# Fitting an antibody to a Streptomyces nuclease domain

The site posed a problem of mixed chemistry. Exposed hydrophobic side chains lay among charged groups and glycine-rich loops, so a binder had to cover nonpolar patches while leaving nearby polar atoms with partners. The target was a NucA/NucB deoxyribonuclease domain-containing protein from Streptomyces, and the binder was an antibody Fv.

Target sequence: MFVVDGSRTPKIAINDKSAIDAGHPFLLTAMRNSKDGYLNRELAGCGKSVWNGPQSCDEYPFASTFEGGIGAQTMGVPVAEQRTQFRDLGKFMSTNRMKRGDQFLVAVTNVRREHGIYIAG

Starting Fv: VH: QVQLVQSGAEVKKPGASVKVSCKASGYEFSLFQLNWMRQAPGQGLEWMGWILPVVGQTKYADKFQGRVTFTLDTSISTAYMELSRLRSDDTAVYYCARGDFSLPGALSYWGQGTLVTVSS VL: DVVMTQSPLSLPVTLGQPASISCRSSQSLLFGRYGAQLHWYLQKPGQSPQLLIYKVSDKHSGVPDRFSGSGSGTDFTLKISRVEAEDVGVYYCMQFLGGEFTFGQGTKLEIK

Backbone model:
């Protein structure tokens, strides 16, 4: 299980939690192919440089998964959060020896929802 | 069931601004991107951009950058599109629309449209 | 930027006869395993657009069997095997790429 922690990456956790609540899958399939991951970012609209300066385009489902790309939910997040997420997901896949086609669950912690507003931390 | 209900028709003079509302019901407003399109009389559909209500993130089509602003009132599940410095060629029906995750990349639910007439 | 070009722009048809509408993309819509994100909408007179065909050929819920879509790469076609009076309206192809939506100019289908 890959855990996205709202106290660690709050904006990413909001994007991921709200996407899952909207019906995006939380059982994801590792692609283990950086070129296909880059294509997924482009297809989701994260390959464009129009995102605000210190912001990075986050996407859910993750670009490194078969479920990513077209139709993924996108949001501008701090670049520092994206670096953390990249390392965390990379470490998760390496530690678990994830191969192309292997599945994993996503859980989001430290995010609560009150009257349609998501709060992380 | 998902519904998008827009504000009524408006008549504006060149140089003015217009603000069209789109009230959502039947789903969780904060969870879905809301897209704005327009359709000039006898012309095709033109995408203007989107807003993601969960944080107010916007993306504007290049043609409208600098003239259009998308805003929200999440307490009443309502999105707004404001277009400034109106010209006669901004006369169009304006639509809000949202997708469905069973059909990624498609617009499944549309508002009824709002006619904006810009006349000198 | 992607440009979607429809042909014809005006399509008068006799009831019960077939109709065919072409849509061409300025760029290939094939992206490896993802297939083309090319959709068709129908806007009936006085109504909002409604989704007709999803991903080139998949009929949306409630769409009659007389509608079919096909194509690949840059060239796509919507066919109506026998036009009925309720089919009158403007047909749009639409492409979703990079988080953005691009519509064709529309094809107005009318009964002769």
């Amino acid at each position: 299980m890959f855990v996205v922690d709202g106290s660690r990456t709050p904006k990413i956790a909001i994007n991921d939690k709200s996407a899952i609540d909207a019906g995006h899958p939380f059982l994801l399939t590792a692609m283990r192919n950086s070129k296909d991951g880059y294509l997924n970012r482009e297809l989701a609209g994260c390959g464009k440089s129009v995102w605000n300066g210190p912001q990075s385009c986050d996407e859910y489902p993750f670009a490194s998964t078969f479920e990513g790309g077209i139709g993924a939910q996108t949001m501008g997040v701090p670049v520092a959060e994206q670096r953390t997420q990249f390392r965390d997901l990379g470490k998760f896949m390496s530690t678990n020896r994830m191969k192309r086609g292997d599945q994993f669950l996503v859980a989001v912690t430290n995010v609560r929802r009150e009257h349609g507003i998501y709060i992380a931390g | 069931q998902v519904q998008l209900v827009q504000s009524g028709a408006e008549v504006k003079k060149p140089g003015a601004s217009v603000k069209v509302s789109c009230k959502a019901s039947g789903y969780e407003f904060s969870l879905f991107q809301l897209n704005w399109m327009r359709q000039a009389p006898g012309q095709g559909l033109e995408w203007m951009g989107w807003i993601l209500p969960v944080v107010g993130q916007t993306k504007y089509a290049d043609k409208f950058q600098g003239r259009v602003t998308f805003t929200l009132d999440t307490s009443i599940s309502t999105a707004y599109m404001e277009l400034s410095r109106l010209r006669s060629d901004d006369t169009a029906v304006y639509y809000c629309a949202r997708g469905d995750f069973s059909l990624p990349g498609a617009l499944s639910y549309w508002g009824q449209g709002t006619l904006v007439t810009v006349s000198s | 930027d992607v440009v979607m070009t429809q042909s014809p722009l005006s399509l008068p048809v006799t009831l019960g006869q077939p109709a065919s509408i072409s849509c061409r993309s300025s760029q290939s819509l094939l992206f490896g395993r993802y297939g083309a994100q090319l959709h068709w909408y129908l806007q009936k007179p006085g109504q909002s657009p409604q989704l007709l065909i999803y991903k080139v050929s998949d009929k949306h819920s409630g769409v009659p069997d007389r509608f079919s879509g096909s194509g690949s790469g840059t060239d796509f076609t919507l066919k109506i095997s026998r036009v009925e009076a309720e089919d009158v309206g403007v047909y749009y192809c639409m492409q979703f790429l990079g988080g953005e939506f691009t519509f064709g100019q529309g094809t107005k289908l009318e009964i002769k």

Heavy- and light-chain residues carry the prefixes H: and L:, and unprefixed residues belong to the target. Numbering runs sequentially along each chain, without an antibody numbering scheme. All structures and binding changes came from a computer model's assessment of each variant, and none was measured.

At the outset, CDR-H1 lay against the helix bearing Ala22, CDR-H2 met the strand around Met75, and CDR-H3 joined the light chain around Ile70. Each design was made from, and compared with, the best one so far, called the template.

(1) The mutation H:Ser30Ala removed a CDR-H1 hydroxyl that had hydrogen-bonded to the backbone of Gly116. It was predicted to improve binding and was carried forward. The alanine only grazed Gly116, so no new contact explained the gain. Possibly the hydrogen bond had not repaid the cost of taking the hydroxyl out of water.

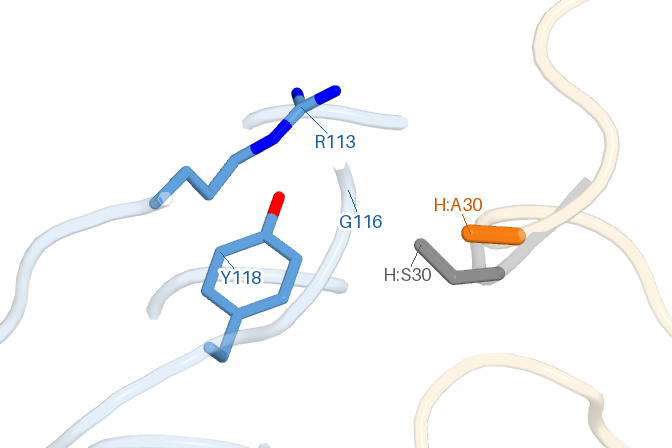
H:Ser30Ala near Arg113, Gly116 and Tyr118, with the old side chain gray, the new one orange and target residues blue. Here and below, any dashes link polar atoms that lie close in one sampled model; the discussion ignores those that don't recur across predictions.

(2) In CDR-H3, H:Phe101Val replaced a ring that rested against Gly23 and His24. The predicted effect was strongly positive, and this design became the template. Valine kept the His24 contact, while H:Phe32 now reached Ala22 and H:Gln57 reached Met75. The smaller side chain probably let the other heavy-chain loops settle closer.

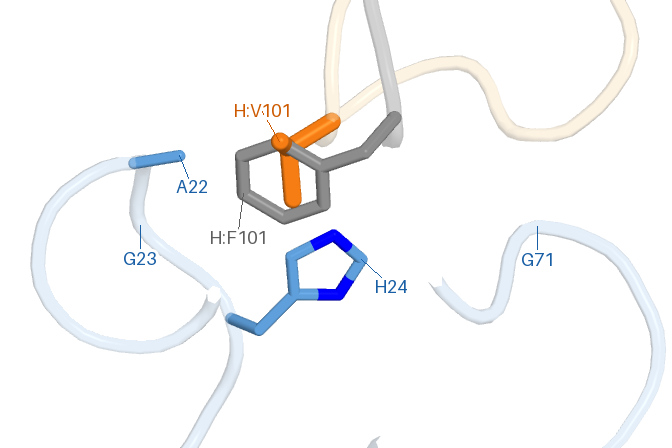
H:Phe101Val beside target residues Ala22, Gly23, His24 and Gly71.

(3) H:Phe32Arg was paired with L:Tyr34Asn. The CDR-H1 phenylalanine had touched Ala22; the CDR-L1 tyrosine had lain against Leu43 and Ile70 while hydrogen-bonding to Asn40 and the Gly68 backbone. The pair was disfavored by the calculation and dropped. Arginine found a hydrogen bond to the Ala22 backbone, but asparagine made no lasting contact. Losing the tyrosine's reach was a plausible cause, although the two effects were not separated.

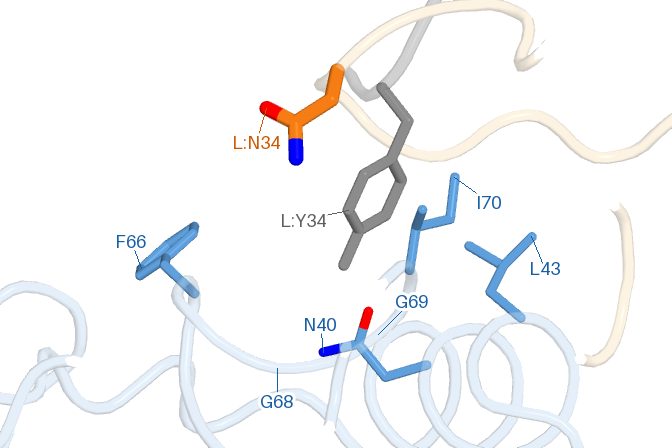
L:Tyr34Asn with target residues Asn40, Leu43, Gly68 and Ile70.

(4) L:Tyr34Ile changed the same tyrosine, alongside L:Leu97Asn at a CDR-L3 position that only brushed Leu43. This design was predicted to bind worse, and the template stood. Isoleucine kept only the Ile70 contact, and asparagine remained marginal. H:Pro104 shifted from Ile70 to Gly71, and H:Val101 replaced H:Phe32 against Ala22. Hydrophobicity alone seemed a poor substitute for a ring tipped with a hydroxyl.

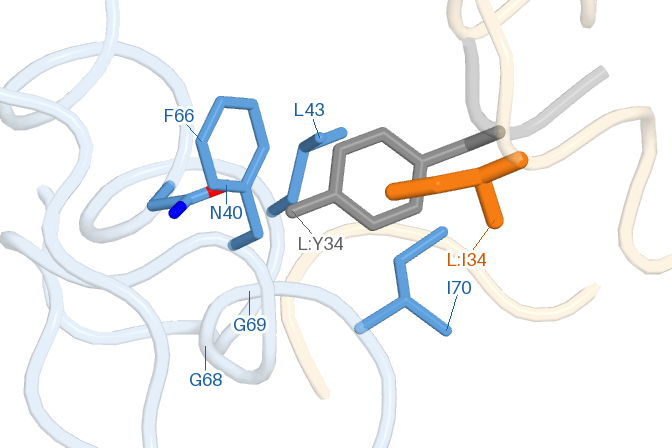
L:Tyr34Ile among target residues Asn40, Leu43, Gly68 and Ile70.

(5) H:Ser102Arg put a long, charged side chain at a CDR-H3 position with no steady target contact. It was predicted to impair binding and was set aside. Arginine lay against His24 and Pro25 and hydrogen-bonded to the Glu67 backbone, but H:Pro104 lost Ile70, and H:Phe32 again ceded Ala22 to H:Val101. In this template, the new contacts may have cost more in disturbed packing than they returned.

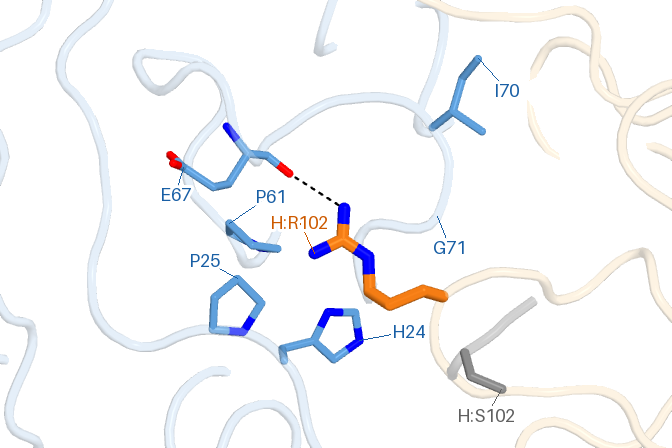
H:Ser102Arg near target residues His24, Pro25 and Glu67, with the old binder superimposed on the new pose.

(6) L:Leu97Met exchanged the leucine at the fringe of Leu43 for a more flexible hydrophobic residue. Predicted binding was essentially unchanged, so leucine stayed. Methionine made no persistent contact, suggesting that this position contributed little to the interface.

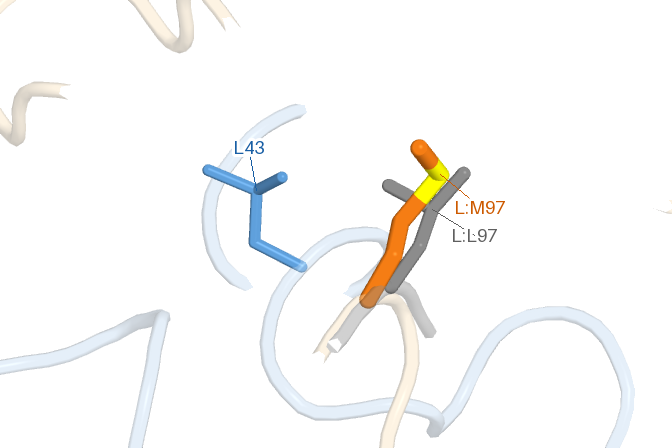
L:Leu97Met and target residue Leu43.

(7) In CDR-L1, L:Arg33Lys altered a residue that leaned on Phe66 and hydrogen-bonded to its backbone. The predicted effect was strongly negative, and arginine was retained. Lysine still touched Phe66 but made no hydrogen bond, and H:Gln57 lost Met75. Because charge was conserved, the difference probably lay in arginine's flat guanidinium group, which can donate hydrogen bonds to a wider spread of partners.

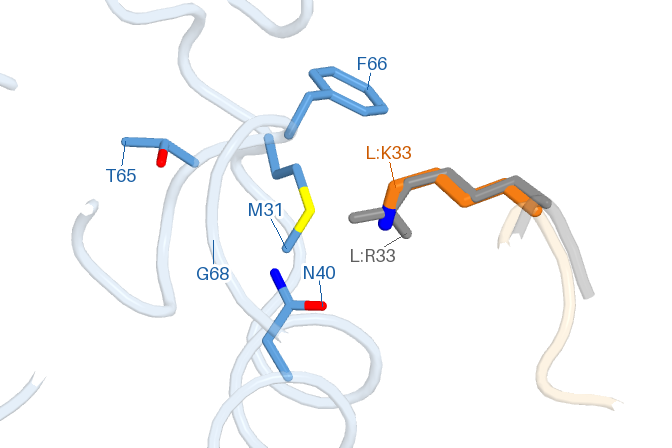
L:Arg33Lys with target residues Met31, Asn40 and Phe66.

(8) H:Leu31Ile was combined with L:Gly99Leu. The CDR-H1 leucine had nestled among Ser18, Asp21, Ala22 and Tyr118, while the CDR-L3 glycine skimmed Leu43, Ala44 and Gly45. The design was strongly disfavored by the calculation and discarded. The antibody could not be placed reliably, leaving no new contacts to interpret. Branching nearer the backbone at H:31 or added bulk at L:99 could each have spoiled the fit.

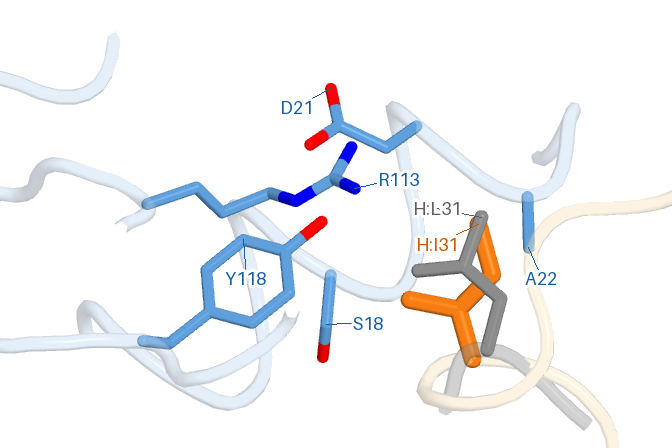
H:Leu31Ile with target residues Ser18, Asp21, Ala22 and Tyr118.

(9) This design combined H:Val101His, L:Tyr34Ser, L:Gln37Val and L:Phe96Tyr. The valine had touched His24, and the light-chain residues all met Ile70, with the tyrosine also engaging Asn40, Leu43 and Gly68. It was predicted to bind far worse, and none of the mutations was kept. Histidine packed along Ala22, Gly23 and His24 and hydrogen-bonded to the Ala22 backbone. L:Val37 and L:Tyr96 still met Ile70, but serine scarcely reached the target. The missing tyrosine and the return of a ring at H:101 were both reasonable suspects.

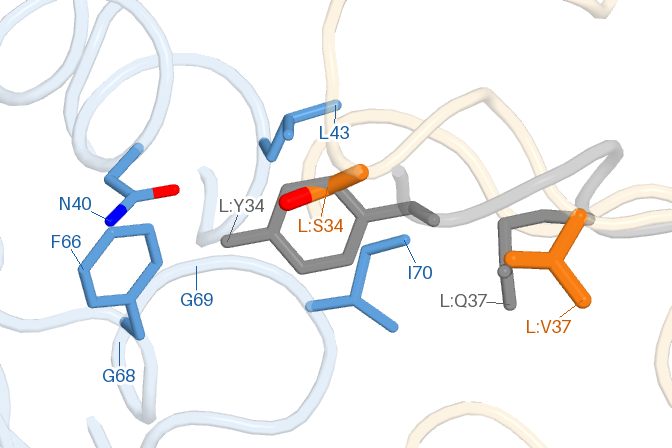
L:Tyr34Ser and L:Gln37Val near target residues Asn40, Leu43 and Ile70.

(10) H:Leu52Ile moved a methyl branch in the CDR-H2 residue that rested on Gln73. It was predicted to impair binding severely, and leucine remained. No dependable bound arrangement emerged. Since these isomers share size and hydrophobicity, shape was the likely cause: a branch at the beta carbon may have crowded the loop.

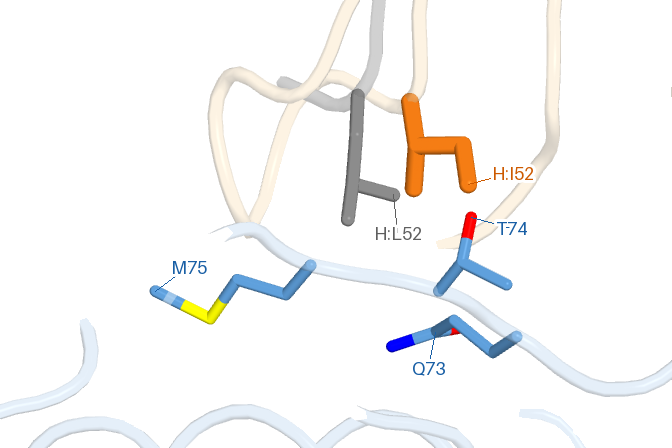
H:Leu52Ile beside target residues Gln73, Thr74 and Met75.

(11) H:Leu52Ile recurred with H:Val55Tyr, changing the residues that had covered Gln73 and Met75, respectively. The predicted effect was again strongly negative, and the template was unchanged. The modelled placement was too uncertain to read. As H:Leu52Ile had been enough to cause such a result alone, little could be learned about the tyrosine.

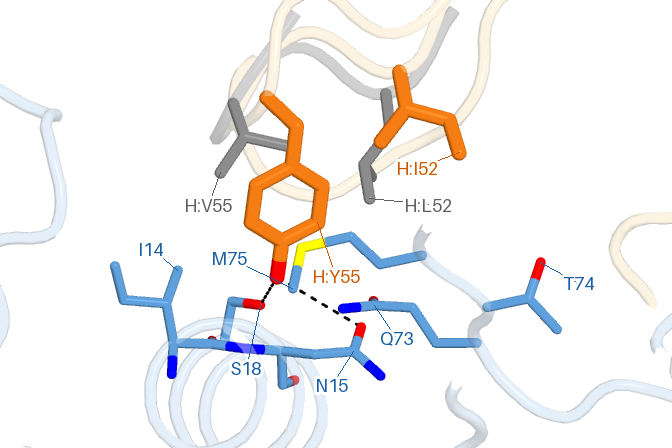
H:Val55Tyr and H:Leu52Ile with target residues Ile14, Gln73 and Met75.

(12) H:Glu28Asp shortened the CDR-H1 acid that formed a salt bridge with Arg113, and L:Gly32Lys added a charge at a CDR-L1 position without steady contact. The pair was favored by the calculation and entered the template. Aspartate preserved the salt bridge, while lysine found no stable target partner. L:Arg33 lost its hydrogen bond to the Phe66 backbone, and L:Phe96 lost Ile70. These contacts did not explain the gain, and neither mutation could be credited alone.

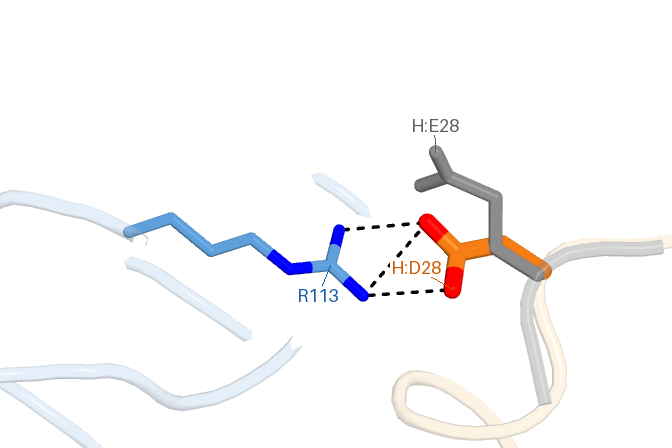
H:Glu28Asp and target residue Arg113.

(13) H:Gly105Tyr placed a large ring where CDR-H3 had only lightly touched Ile70. The design was predicted to bind much worse and was not kept. Tyrosine gained no lasting contact. Meanwhile H:Pro104 lost Ile70, H:Phe32 lost Ala22, and H:Val101 came against Ala22 and Gly23. The loop probably depended on glycine's small size or backbone freedom to sit as it had.

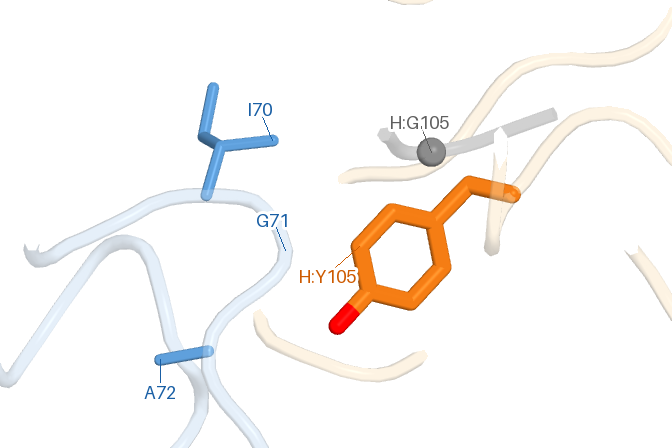
H:Gly105Tyr near target residues Ile70, Gly71 and Ala72.

(14) H:Pro104Met and L:Tyr34Leu replaced residues that both bore on Ile70, the tyrosine also reaching Asn40, Leu43 and Gly68. Their predicted effect was negative, and both were dropped. Methionine merely grazed Ile70, and leucine skimmed Phe66, Gly68 and Ile70 without the hydrogen bonds. L:Leu97 picked up Ile70, but apparently this did not make up for the loosened packing and lost polar contacts.

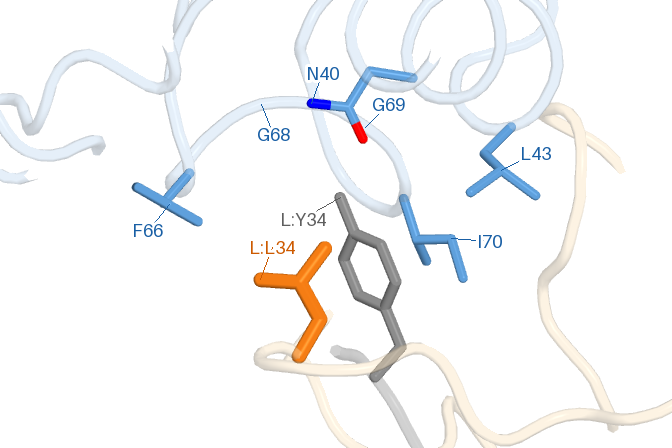
L:Tyr34Leu with target residues Asn40, Phe66, Gly68 and Ile70.

(15) H:Phe32Lys, H:Val54Leu, L:Phe31Met and L:Arg33Tyr were introduced together. In the template, H:Phe32 touched Ala22, H:Val54 met Ser18 and Tyr118, and L:Phe31 covered Leu39 and Leu43. L:Arg33 lay on Phe66 and now hydrogen-bonded to Asn40. The combination was heavily disfavored by the calculation and discarded. With no trustworthy model of the complex, the cause remained open, although design 7 suggested that removing the arginine could have sufficed.

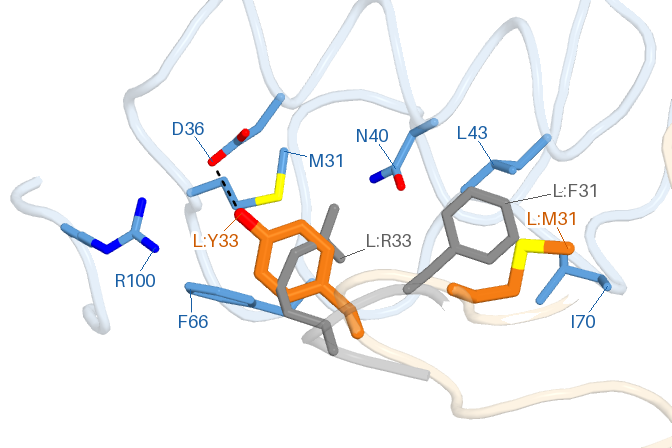
L:Arg33Tyr and L:Phe31Met with target residues Asp36, Asn40, Leu43 and Phe66.

(16) H:Val54Gly and H:Val55Ile were accompanied by H:Ser102Arg and L:Phe101Tyr. In CDR-H2, H:Val54 had touched Ser18 and Tyr118, and H:Val55 had touched Met75; the CDR-H3 serine and CDR-L3 phenylalanine had no steady contacts. The design was predicted to bind better and became the template. Glycine formed a backbone-to-backbone hydrogen bond with Tyr118, and isoleucine spanned Ile14, Met75 and Tyr118. H:Ala30 settled onto Gly116, while H:Leu31 left Ser18. Removing one side chain plausibly let the backbone approach the target strand as its enlarged neighbor filled the hydrophobic patch. Neither the new tyrosine nor, unlike in design 5, the arginine steadily engaged the target, but no mutation's share was isolated.

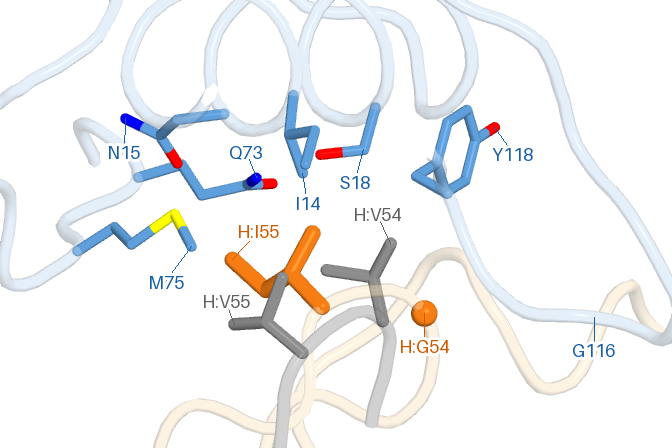
H:Val55Ile and H:Val54Gly with target residues Ile14, Ser18, Met75 and Tyr118.

(17) H:Ile55Tyr enlarged the residue spanning Ile14, Met75 and Tyr118, while L:Leu97Val shortened the one at the edge of Leu43. The pair was predicted to impair binding greatly and was rejected. Tyrosine kept Ile14 and Met75 but lost Tyr118, and H:Gln57 lost Met75; valine still only brushed Leu43. The ring was probably a poor fit for the patch, though a contribution from valine could not be excluded.

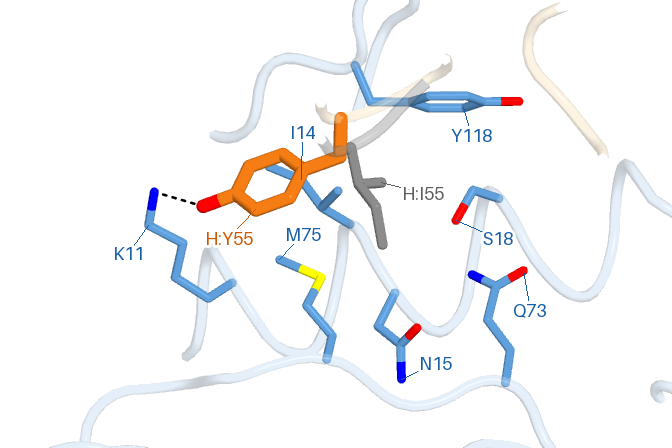
H:Ile55Tyr among target residues Ile14, Gln73, Met75 and Tyr118.

Design 16 was the best overall. Its interface was modelled with confidence, and it was predicted to bind far better than the starting Fv. It carried H:Glu28Asp, H:Ser30Ala, H:Val54Gly, H:Val55Ile, H:Phe101Val, H:Ser102Arg, L:Gly32Lys and L:Phe101Tyr.

Final Fv: VH: QVQLVQSGAEVKKPGASVKVSCKASGYDFALFQLNWMRQAPGQGLEWMGWILPGIGQTKYADKFQGRVTFTLDTSISTAYMELSRLRSDDTAVYYCARGDVRLPGALSYWGQGTLVTVSS VL: DVVMTQSPLSLPVTLGQPASISCRSSQSLLFKRYGAQLHWYLQKPGQSPQLLIYKVSDKHSGVPDRFSGSGSGTDFTLKISRVEAEDVGVYYCMQFLGGEYTFGQGTKLEIK

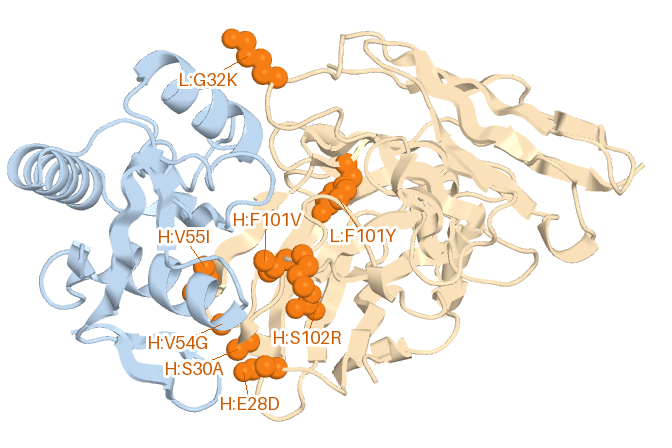
The final complex, with the target pale blue, the binder pale orange and side chains that differ from the start as orange spheres.

On the heavy chain, the predictions favored compact, closely fitted side chains. The clearest evidence, from single mutations, supported alanine at H:30 beside Gly116, valine at H:101 against His24, leucine at H:52 on Gln73 and glycine at H:105. Glycine at H:54, bonded to the Tyr118 backbone, and isoleucine at H:55, over Ile14 and Met75, were favored as part of a group. The best model also kept an acid at H:28 for Arg113, H:Leu31 and H:Phe32 against Ala22, and H:Gln57 bonded to the Gly76 backbone.

On the light chain, the predictions favored residues that combined packing with polar bonding: arginine at L:33, which ended on Phe66 with a salt bridge to Asp36, and tyrosine at L:34, linking Asn40 and Gly68 with Leu43 and Ile70. Every design lacking that tyrosine was disfavored, although each carried other mutations. L:Phe31 covered Leu43, while L:Gln37, L:Phe96 and H:Pro104 gathered around Ile70.

The calculations argued against rings at H:101 and H:105, and probably at H:55. They also warned against treating lysine as equivalent to arginine at L:33, or isoleucine to leucine at H:52. At those positions, predicted binding depended on side-chain shape even when charge or hydrophobicity was preserved.